The target was a bacterial ATP-dependent Clp protease.

Target sequence: MVVLAQEEARTLNHNYIGTEHILLGLVHEGEGVAAKALESLGVSPEGVRRQVEEIIGRGDQDSPSGNIPFTPRGKKVLELSLREALQLGHNYIGTEHILLGLIREAEGVAAQVLVKLDADLDRVRREVNRLISDSGEGPEPAEAGARPQAATATTLTSSGPTSPRAPASPSSTR

Starting minibinder sequence: SDDDIFDKVPLEENKKILFDFVELNRRYFLERSGDPEAAEEYAELLREVARDILERIKKRKERKKQQ

Predicted starting complex, target first:
Amino acid sequence: MVVLAQEEARTLNHNYIGTEHILLGLVHEGEGVAAKALESLGVSPEGVRRQVEEIIGRGDQDSPSGNIPFTPRGKKVLELSLREALQLGHNYIGTEHILLGLIREAEGVAAQVLVKLDADLDRVRREVNRLISDSGEGPEPAEAGARPQAATATTLTSSGPTSPRAPASPSSTR
Amino acid sequence: SDDDIFDKVPLEENKKILFDFVELNRRYFLERSGDPEAAEEYAELLREVARDILERIKKRKERKKQQ
Repeated sequence: MVVLAQEEARTLNHNYIGTEHILLGLVHEGEGVAAKALESLGVSPEGVRRQVEEIIGRGDQDSPSGNIPFTPRGKKVLELSLREALQLGHNYIGTEHILLGLIREAEGVAAQVLVKLDADLDRVRREVNRLISDSGEGPEPAEAGARPQAATATTLTSSGPTSPRAPASPSSTR
Repeated sequence: SDDDIFDKVPLEENKKILFDFVELNRRYFLERSGDPEAAEEYAELLREVARDILERIKKRKERKKQQ
């Protein structure tokens, strides 16, 4: 994602990475938790990109060939993202943490866009939390839960119906 | 604001937490991307963020204790 934010700044001929570029990177990535949370709230990648580009336009000068520096607000977003990850006990900063950081930062272009698209903090946090706890995936109570140790009943599997499907659709397996 | 997570522990422990977290994120990024140079660039960015956090925490704690 950070690499994509820099790419977005280069594409717009900016010599800085602001909150808007971070947001564009999130939607460009497309497969992360943040993009999925925004999609489930009705916020399309194209809508985000259009709103951002309408506000900031393109720069008149080439971006630096090396690393493009983050603005103070961009760094604040990264700090808030790090805080979100640490508060959740996660060992990584994912797109979900960065999205929450964007909304908590609240003053930059990204926050303005998200508010305009009705992605407020409570709605986004709830959706992110739902997606994160999807390690258990889905409301399918088919988590057989039979044995919390690794060998769930499902390894037994697949005999007949038990895979009755019931446990079924293990699809999720996590 | 949300200085509670870092204000609850000593500064040296915050330093360890932050830089250990940066290294974990470097490894996580490397695992996903397969790109060592991009992973190091990301780690360097996170180190910059961590240093800024630590500096603000250090000054805040020193000011409170010395006043």

All structures and all effects of sequence changes were inferred from computational predictions, not measured.

The first mutant changed binder isoleucine 5 to tryptophan in helix 1, where the isoleucine had rested against target Leu86 and Gln87. Predicted affinity was down relative to the starting design, which remained the reference. Trp5 touched only Leu86, and the salt bridge to target Arg83 passed from binder Asp4 to Asp3. The bulky indole may have displaced the short helix.

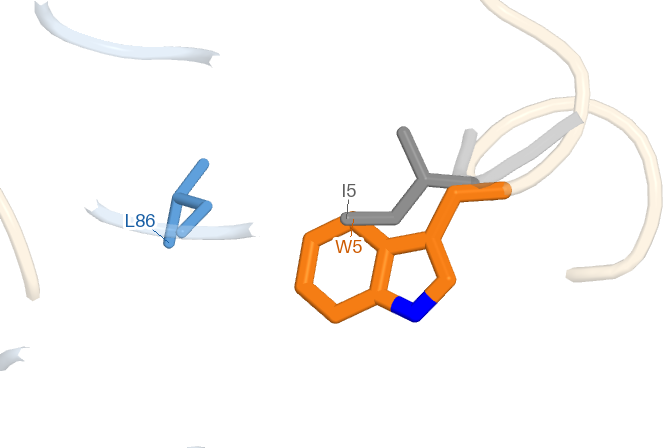
Isoleucine 5 to tryptophan beside target Leu86, with the old binder overlaid on the new pose, the old side chain gray, the new one orange and target residues blue. In every panel, a dashed line is a polar contact in that particular model; the text follows the consensus of the predictions, so the two can differ.

The next mutant combined tyrosine 28 to tryptophan in helix 2 with valine 49 to lysine in helix 3. Tyr28 had contacted target Tyr92, and Val49 target Leu78 and Glu79. In the presence of these edits, predicted binding appeared greatly diminished. The binder could not be placed reliably, so no contacts could be interpreted. Burying a lysine charge beside Leu78 was a plausible cost, but the larger ring at position 28 could also have contributed.

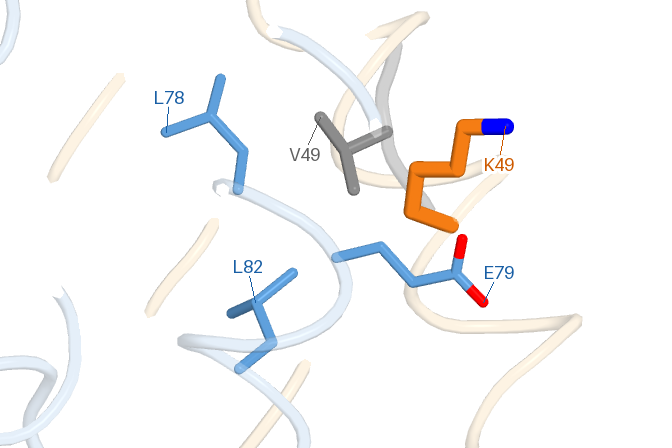
Valine 49 to lysine, with target Leu78, Glu79 and Leu82.

Tyrosine 28 to histidine, made alone, replaced the ring that lay against target Tyr92. The variant gave a predicted affinity gain and became the reference. His28 preserved the packing and added a hydrogen bond to Tyr92, suggesting that a compact, polar ring suited this aromatic neighbour.

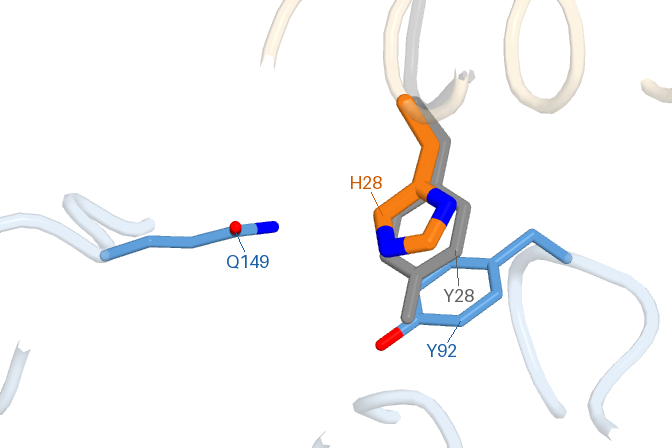
Tyrosine 28 to histidine, with target Tyr92 and Gln149 and the old binder overlaid on the new pose.

Phenylalanine 21 to tyrosine was paired with arginine 32 to tyrosine, both in helix 2. Phe21 had nestled among target Leu82, Ala85, Leu86, Asn91, Tyr92 and Ile93, whereas Arg32 had no stable partner. This variant was expected to bind far less tightly than the reference. Tyr21 hydrogen-bonded to the backbone of target His90 and Tyr92 but lost Ala85, and Tyr32 only grazed target Pro148 and Gln149. Binder Leu18 left target Leu82, although Asn25 and Val49 of the binder gained packing. The largely nonpolar pocket may have accommodated the hydroxyl poorly despite the new hydrogen bonds.

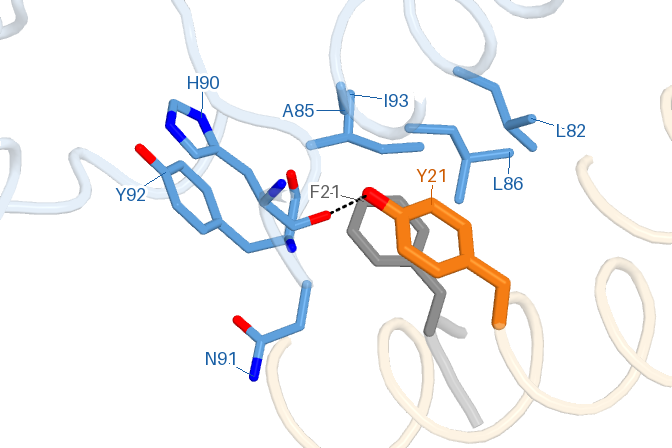
Phenylalanine 21 to tyrosine among target Leu82, Ala85, Leu86 and His90 through Ile93.

Another mutant carried aspartate 4 to tryptophan, arginine 27 to asparagine and tyrosine 42 to isoleucine. Asp4 had formed a salt bridge with target Arg83, Arg27 had made no lasting contact, and Tyr42 in helix 3 had leaned on target Val2. Predicted affinity was sharply down. In a shifted pose, Trp4 lay against Arg83, binder Phe6 lost that residue, and neither Asn27 nor Ile42 engaged the target. Giving up both a charge pair and an aromatic contact probably outweighed the new packing.

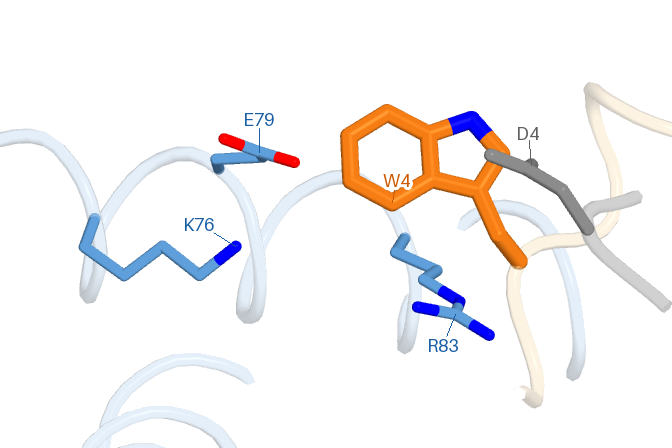
Aspartate 4 to tryptophan, with target Lys76, Glu79 and Arg83.

Histidine 28 to tyrosine was combined with arginine 56 to lysine. His28 had hydrogen-bonded to target Tyr92, while Arg56 in helix 3 had paired with target Glu79, close to the like charge of target Arg83. With these edits, modelled binding appeared much diminished. The pose shifted, Tyr28 packed without the hydrogen bond, and Lys56 kept the salt bridge but approached target Lys76. Undoing the earlier histidine gain likely explained part of the loss, and repulsion between the lysines may have added to it.

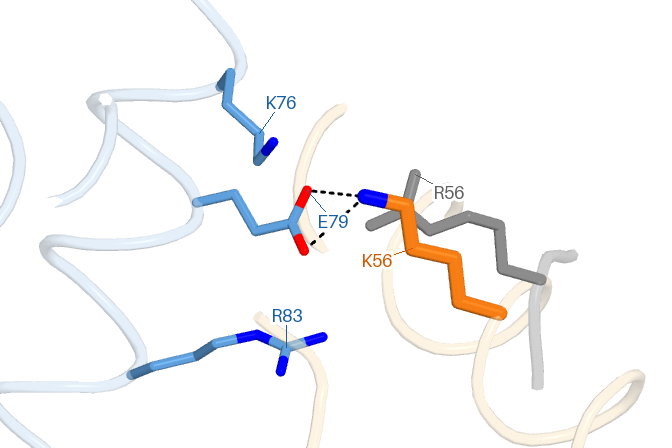
Arginine 56 to lysine, with target Lys76, Glu79 and Arg83.

Phenylalanine 21 to methionine and leucine 45 to glutamate altered the ring in the target pocket and a helix 3 residue touching target Phe70 and Leu78. The result was approximate parity in predicted affinity, and the reference was kept. The binder adopted a different pose, with Met21 touching only target Ile93 and Glu45 contacting target Asn67 and Phe70, including a hydrogen bond to the latter's backbone. This arrangement may have offset the lost packing, so it did not show that either edit was tolerated in the original pose.

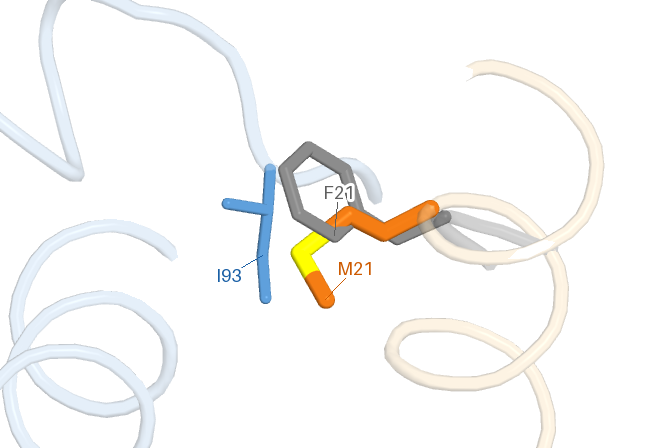
Phenylalanine 21 to methionine beside target Ile93, with the old binder overlaid on the new pose.

Glutamate 41 to asparagine changed a helix 3 residue that only brushed target Asn67. The variant was expected to bind about as well as the reference and was not retained. Asn41 was equally peripheral, suggesting that the charge here mattered little.

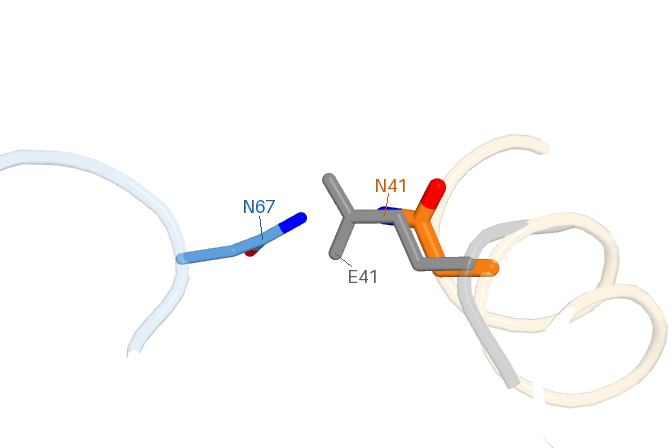
Glutamate 41 to asparagine beside target Asn67.

Isoleucine 5 to valine, leucine 18 to isoleucine and tyrosine 42 to glutamate were made together. On the target, Ile5 had touched Leu86 and Gln87, Leu18 had touched Leu82, and Tyr42 had touched Val2. Computed affinity was steeply down. Val5 lost Gln87, Ile18 kept Leu82, and Glu42 hydrogen-bonded to the backbone of target Met1 and Val2. As the pose shifted, binder Leu45 traded target Leu78 for Val2 and Val3, binder Phe29 left Val3, and binder Glu48 lost its salt bridge to target Lys75. The new contacts at the target's amino terminus apparently failed to compensate.

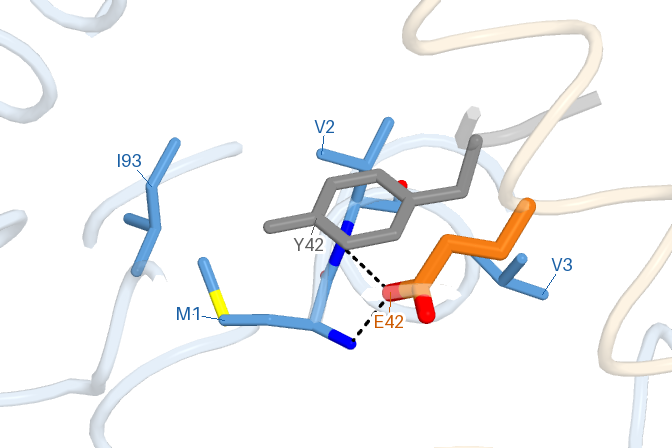
Tyrosine 42 to glutamate, with target Met1, Val2, Val3 and Ile93.

The next mutant comprised arginine 32 to glutamate, glutamate 41 to asparagine and valine 49 to isoleucine. Arg32 had lacked a partner, Glu41 had skimmed target Asn67, and Val49 in this reference had contacted only target Glu79. The variant yielded a predicted affinity gain, and all three edits were carried forward. In a shifted pose, Ile49 reached target Leu78 as well as Glu79, while positions 32 and 41 stayed peripheral. Better filling by the extra carbon was a plausible cause, although that edit was not isolated.

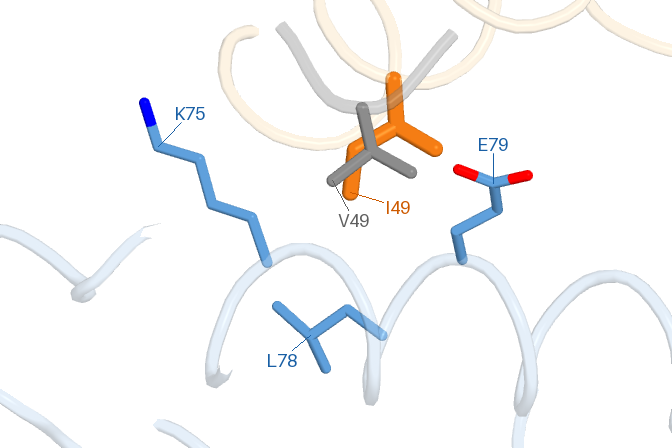
Valine 49 to isoleucine, with target Lys75, Leu78 and Glu79.

Lysine 8 to leucine replaced a helix 1 residue with no persistent target contact. The variant was expected to bind about as tightly as the reference, which was kept. Although the pose shifted, Leu8 also found no partner, so its added hydrophobic surface presumably went unused.

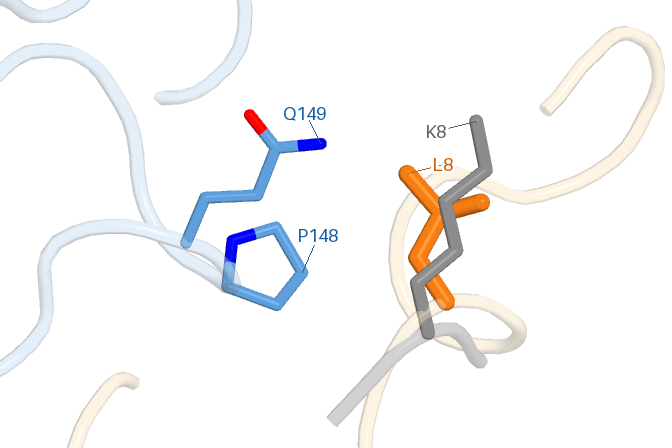
Lysine 8 to leucine, with target Pro148 and Gln149.

Aspartate 2 to isoleucine was paired with isoleucine 53 to methionine. Asp2 in helix 1 had made no stable contact, and Ile53 in helix 3 had rested on target Glu79. Predicted affinity was up, and this mutant became the reference. With a shift in pose, Ile2 covered target Arg83 and Leu86, and Met53 extended across target Glu79, Leu82 and Arg83. Binder Asp3 took over the Arg83 salt bridge from Asp4, while binder Ile5 left Leu86 and Phe6 left Arg83. Either edit or both may have helped by burying the target's leucines and the aliphatic stem of its arginine.

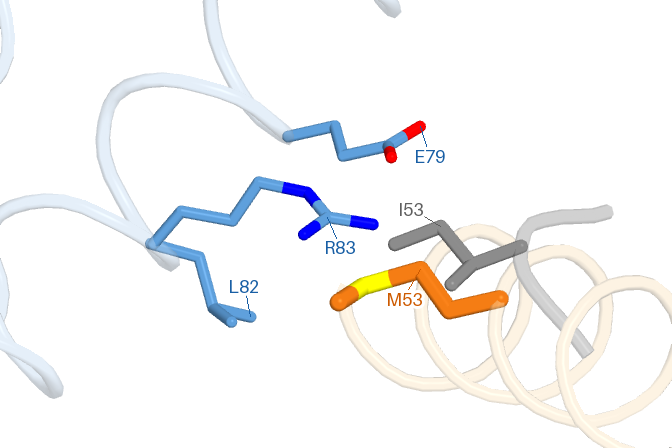
Isoleucine 53 to methionine, with target Glu79, Leu82 and Arg83.

Histidine 28 to glutamine, glutamate 32 to arginine and leucine 45 to valine followed. His28 had lain against target Tyr92, Glu32 had been free, and Leu45 had spanned target Phe70 and Leu78. In the presence of these edits, predicted binding appeared diminished. Gln28 scarcely reached target Asn91 and Tyr92, Arg32 stayed unengaged, and Val45 retained only Phe70. Removing a ring and shortening a hydrophobic side chain probably thinned the packing at both sites.

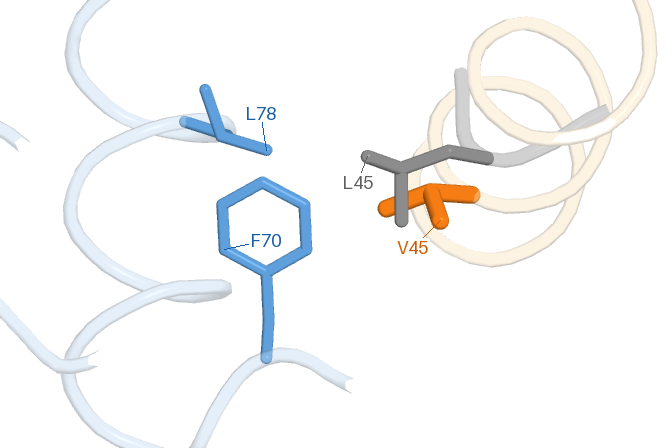
Leucine 45 to valine, with target Phe70 and Leu78.

Another mutant combined isoleucine 5 to leucine, phenylalanine 21 to isoleucine and asparagine 41 to histidine. Ile5 by now had no regular partner, Phe21 filled its pocket, and Asn41 grazed target Asn67. The variant showed a large predicted affinity loss. Leu5 remained free and His41 packed against Asn67, but Ile21 kept only target Leu82 and Asn91, and binder His28 left target Tyr92 as the pose shifted. The branched side chain likely could not fill the space that the flat ring had occupied.

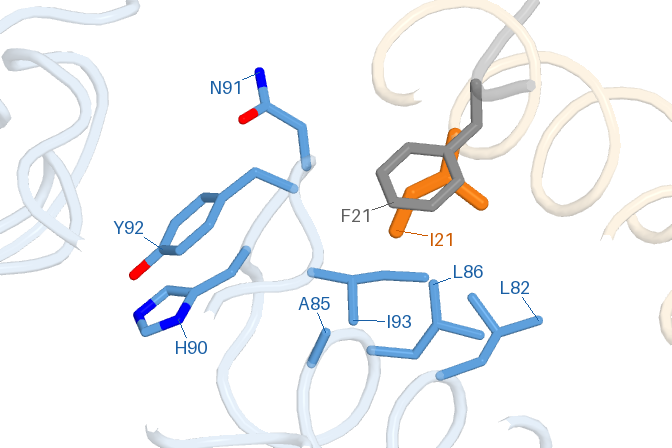
Phenylalanine 21 to isoleucine among target Leu82, Ala85, Leu86 and His90 through Ile93.

Isoleucine 5 to serine, leucine 18 to valine and glutamate 48 to alanine were introduced together. Ile5 had been unengaged, Leu18 had lightly touched target Leu82 and Leu86, and Glu48 in helix 3 had paired with target Lys75. This variant was expected to bind less tightly than the reference. The pose shifted, Val18 only brushed Leu86, and neither Ser5 nor Ala48 held a contact. The missing salt bridge was the most evident explanation, though the other edits could have contributed.

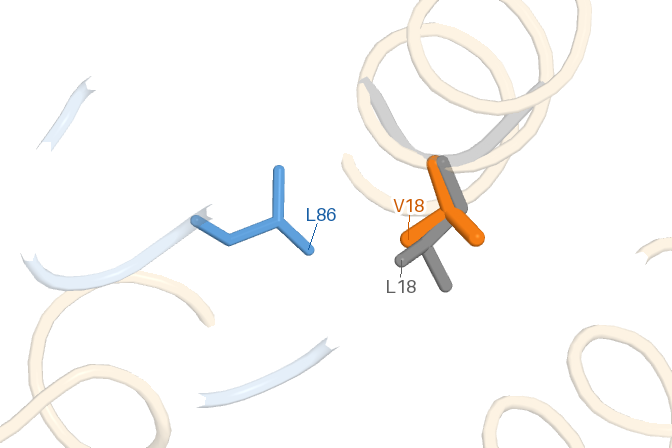
Leucine 18 to valine beside target Leu86, with the old binder overlaid on the new pose.

Phenylalanine 21 to valine and glutamate 48 to glutamine changed the pocket residue and the partner of target Lys75. Modelled affinity was markedly down. Val21 reached only target Leu82 and Asn91, and the neutral Gln48 hardly met Lys75. In the shifted pose, binder Asn25 and Leu46 gained packing against target Ile93, and binder Leu45 against Lys75, apparently too little to offset an underfilled pocket and a lost charge pair.

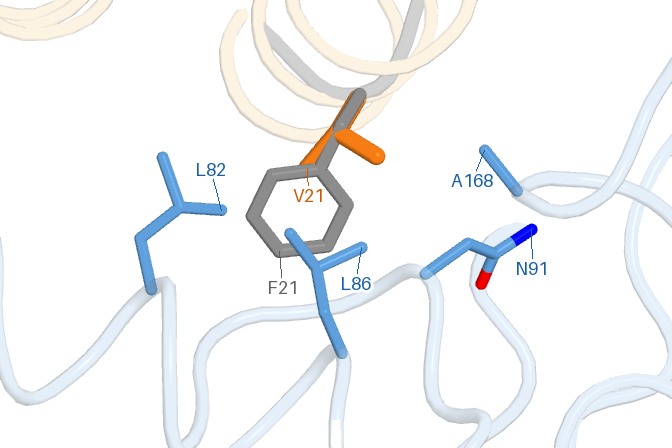
Phenylalanine 21 to valine, with target Leu82, Leu86 and Asn91 and the old binder overlaid on the new pose.

Methionine 53 to arginine was paired with arginine 56 to phenylalanine. Met53 had covered target Glu79, Leu82 and Arg83, and Arg56 had formed a salt bridge with Glu79. With these edits, computed binding appeared diminished. Arg53 took over the bridge but lost Leu82 and lay against the positive Arg83, while Phe56 found no partner. The pose shifted, and binder Ile2 gained contact with target Gln87. Exchanging nonpolar packing for a charge beside Arg83 was probably unfavourable.

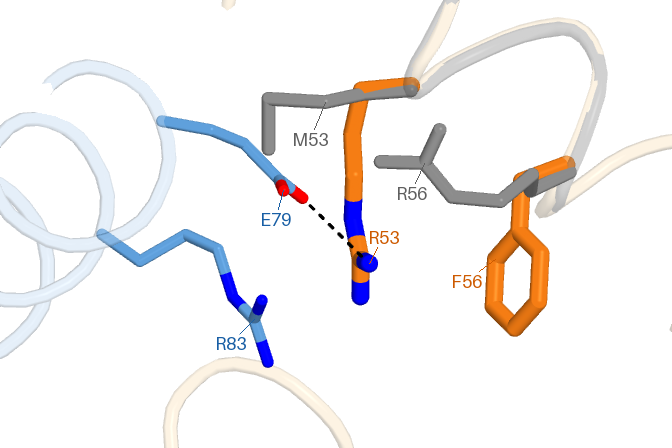
Methionine 53 to arginine and arginine 56 to phenylalanine, with target Glu79 and Arg83 and the old binder overlaid on the new pose.

Leucine 18 to alanine, methionine 53 to tryptophan and arginine 56 to glutamate were then combined. Leu18 had skimmed target Leu82 and Leu86, Met53 had spanned target Glu79, Leu82 and Arg83, and Arg56 had paired with Glu79. The variant gave a predicted affinity loss. Ala18 fell out of contact, Trp53 additionally reached Leu86, and Glu56 faced the like charge of Glu79. That repulsion, in place of a salt bridge, may have outweighed the broader contacts of binder Trp53, Ile2 and Leu46.

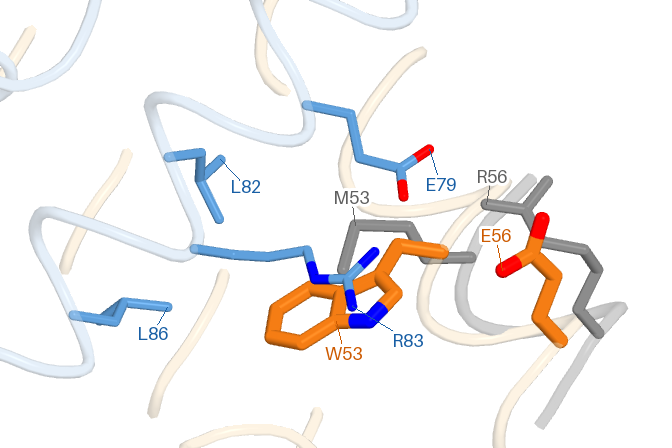
Methionine 53 to tryptophan and arginine 56 to glutamate, with target Glu79, Leu82, Arg83 and Leu86.

The best design overall carried aspartate 2 to isoleucine, tyrosine 28 to histidine, arginine 32 to glutamate, glutamate 41 to asparagine, valine 49 to isoleucine and isoleucine 53 to methionine. It was predicted to bind far better than the starting design, through a confidently modelled interface.

Final sequence: SIDDIFDKVPLEENKKILFDFVELNRRHFLEESGDPEAAENYAELLREIARDMLERIKKRKERKKQQ

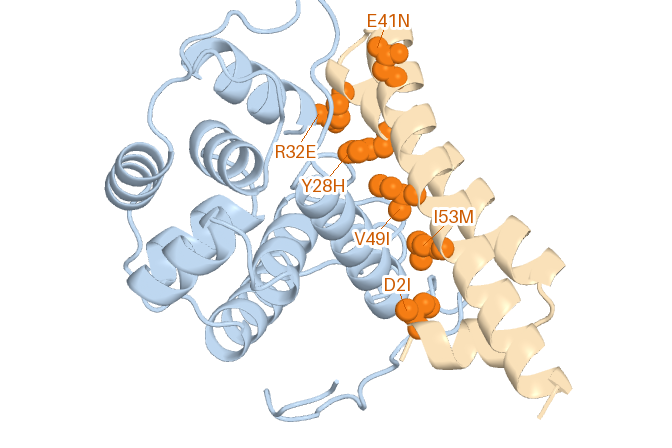
The whole final complex, with the target pale blue, the binder pale orange and side chains that differ from the start as orange spheres.

The predictions favoured a hydrophobic centre built on binder Phe21, seated among target Leu82, Ala85, Leu86 and Asn91 through Ile93. Around it, they favoured nonpolar binder side chains with sufficient reach: Leu45 and Ile49 over target Leu78, Met53 over target Leu82 and Arg83, and Ile2 over target Arg83 and Leu86. Binder rings lined the edges, with Phe29 and Tyr42 at the target's amino terminus and His28 against target Tyr92, although its hydrogen bond did not persist in the final model. The preferred design also paired binder Asp3, Glu48 and Arg56 with target Arg83, Lys75 and Glu79, respectively.

Mostly on the evidence of combined edits, the predictions disfavoured tyrosine or branched aliphatic residues at binder position 21, positive charge at 49 or 53, valine at 45, removal of the ring at 28 or 42, and neutralizing or reversing the salt bridges. Tryptophan at position 5 was disfavoured on its own, while single edits at the peripheral positions 8 and 41 offered no predicted benefit.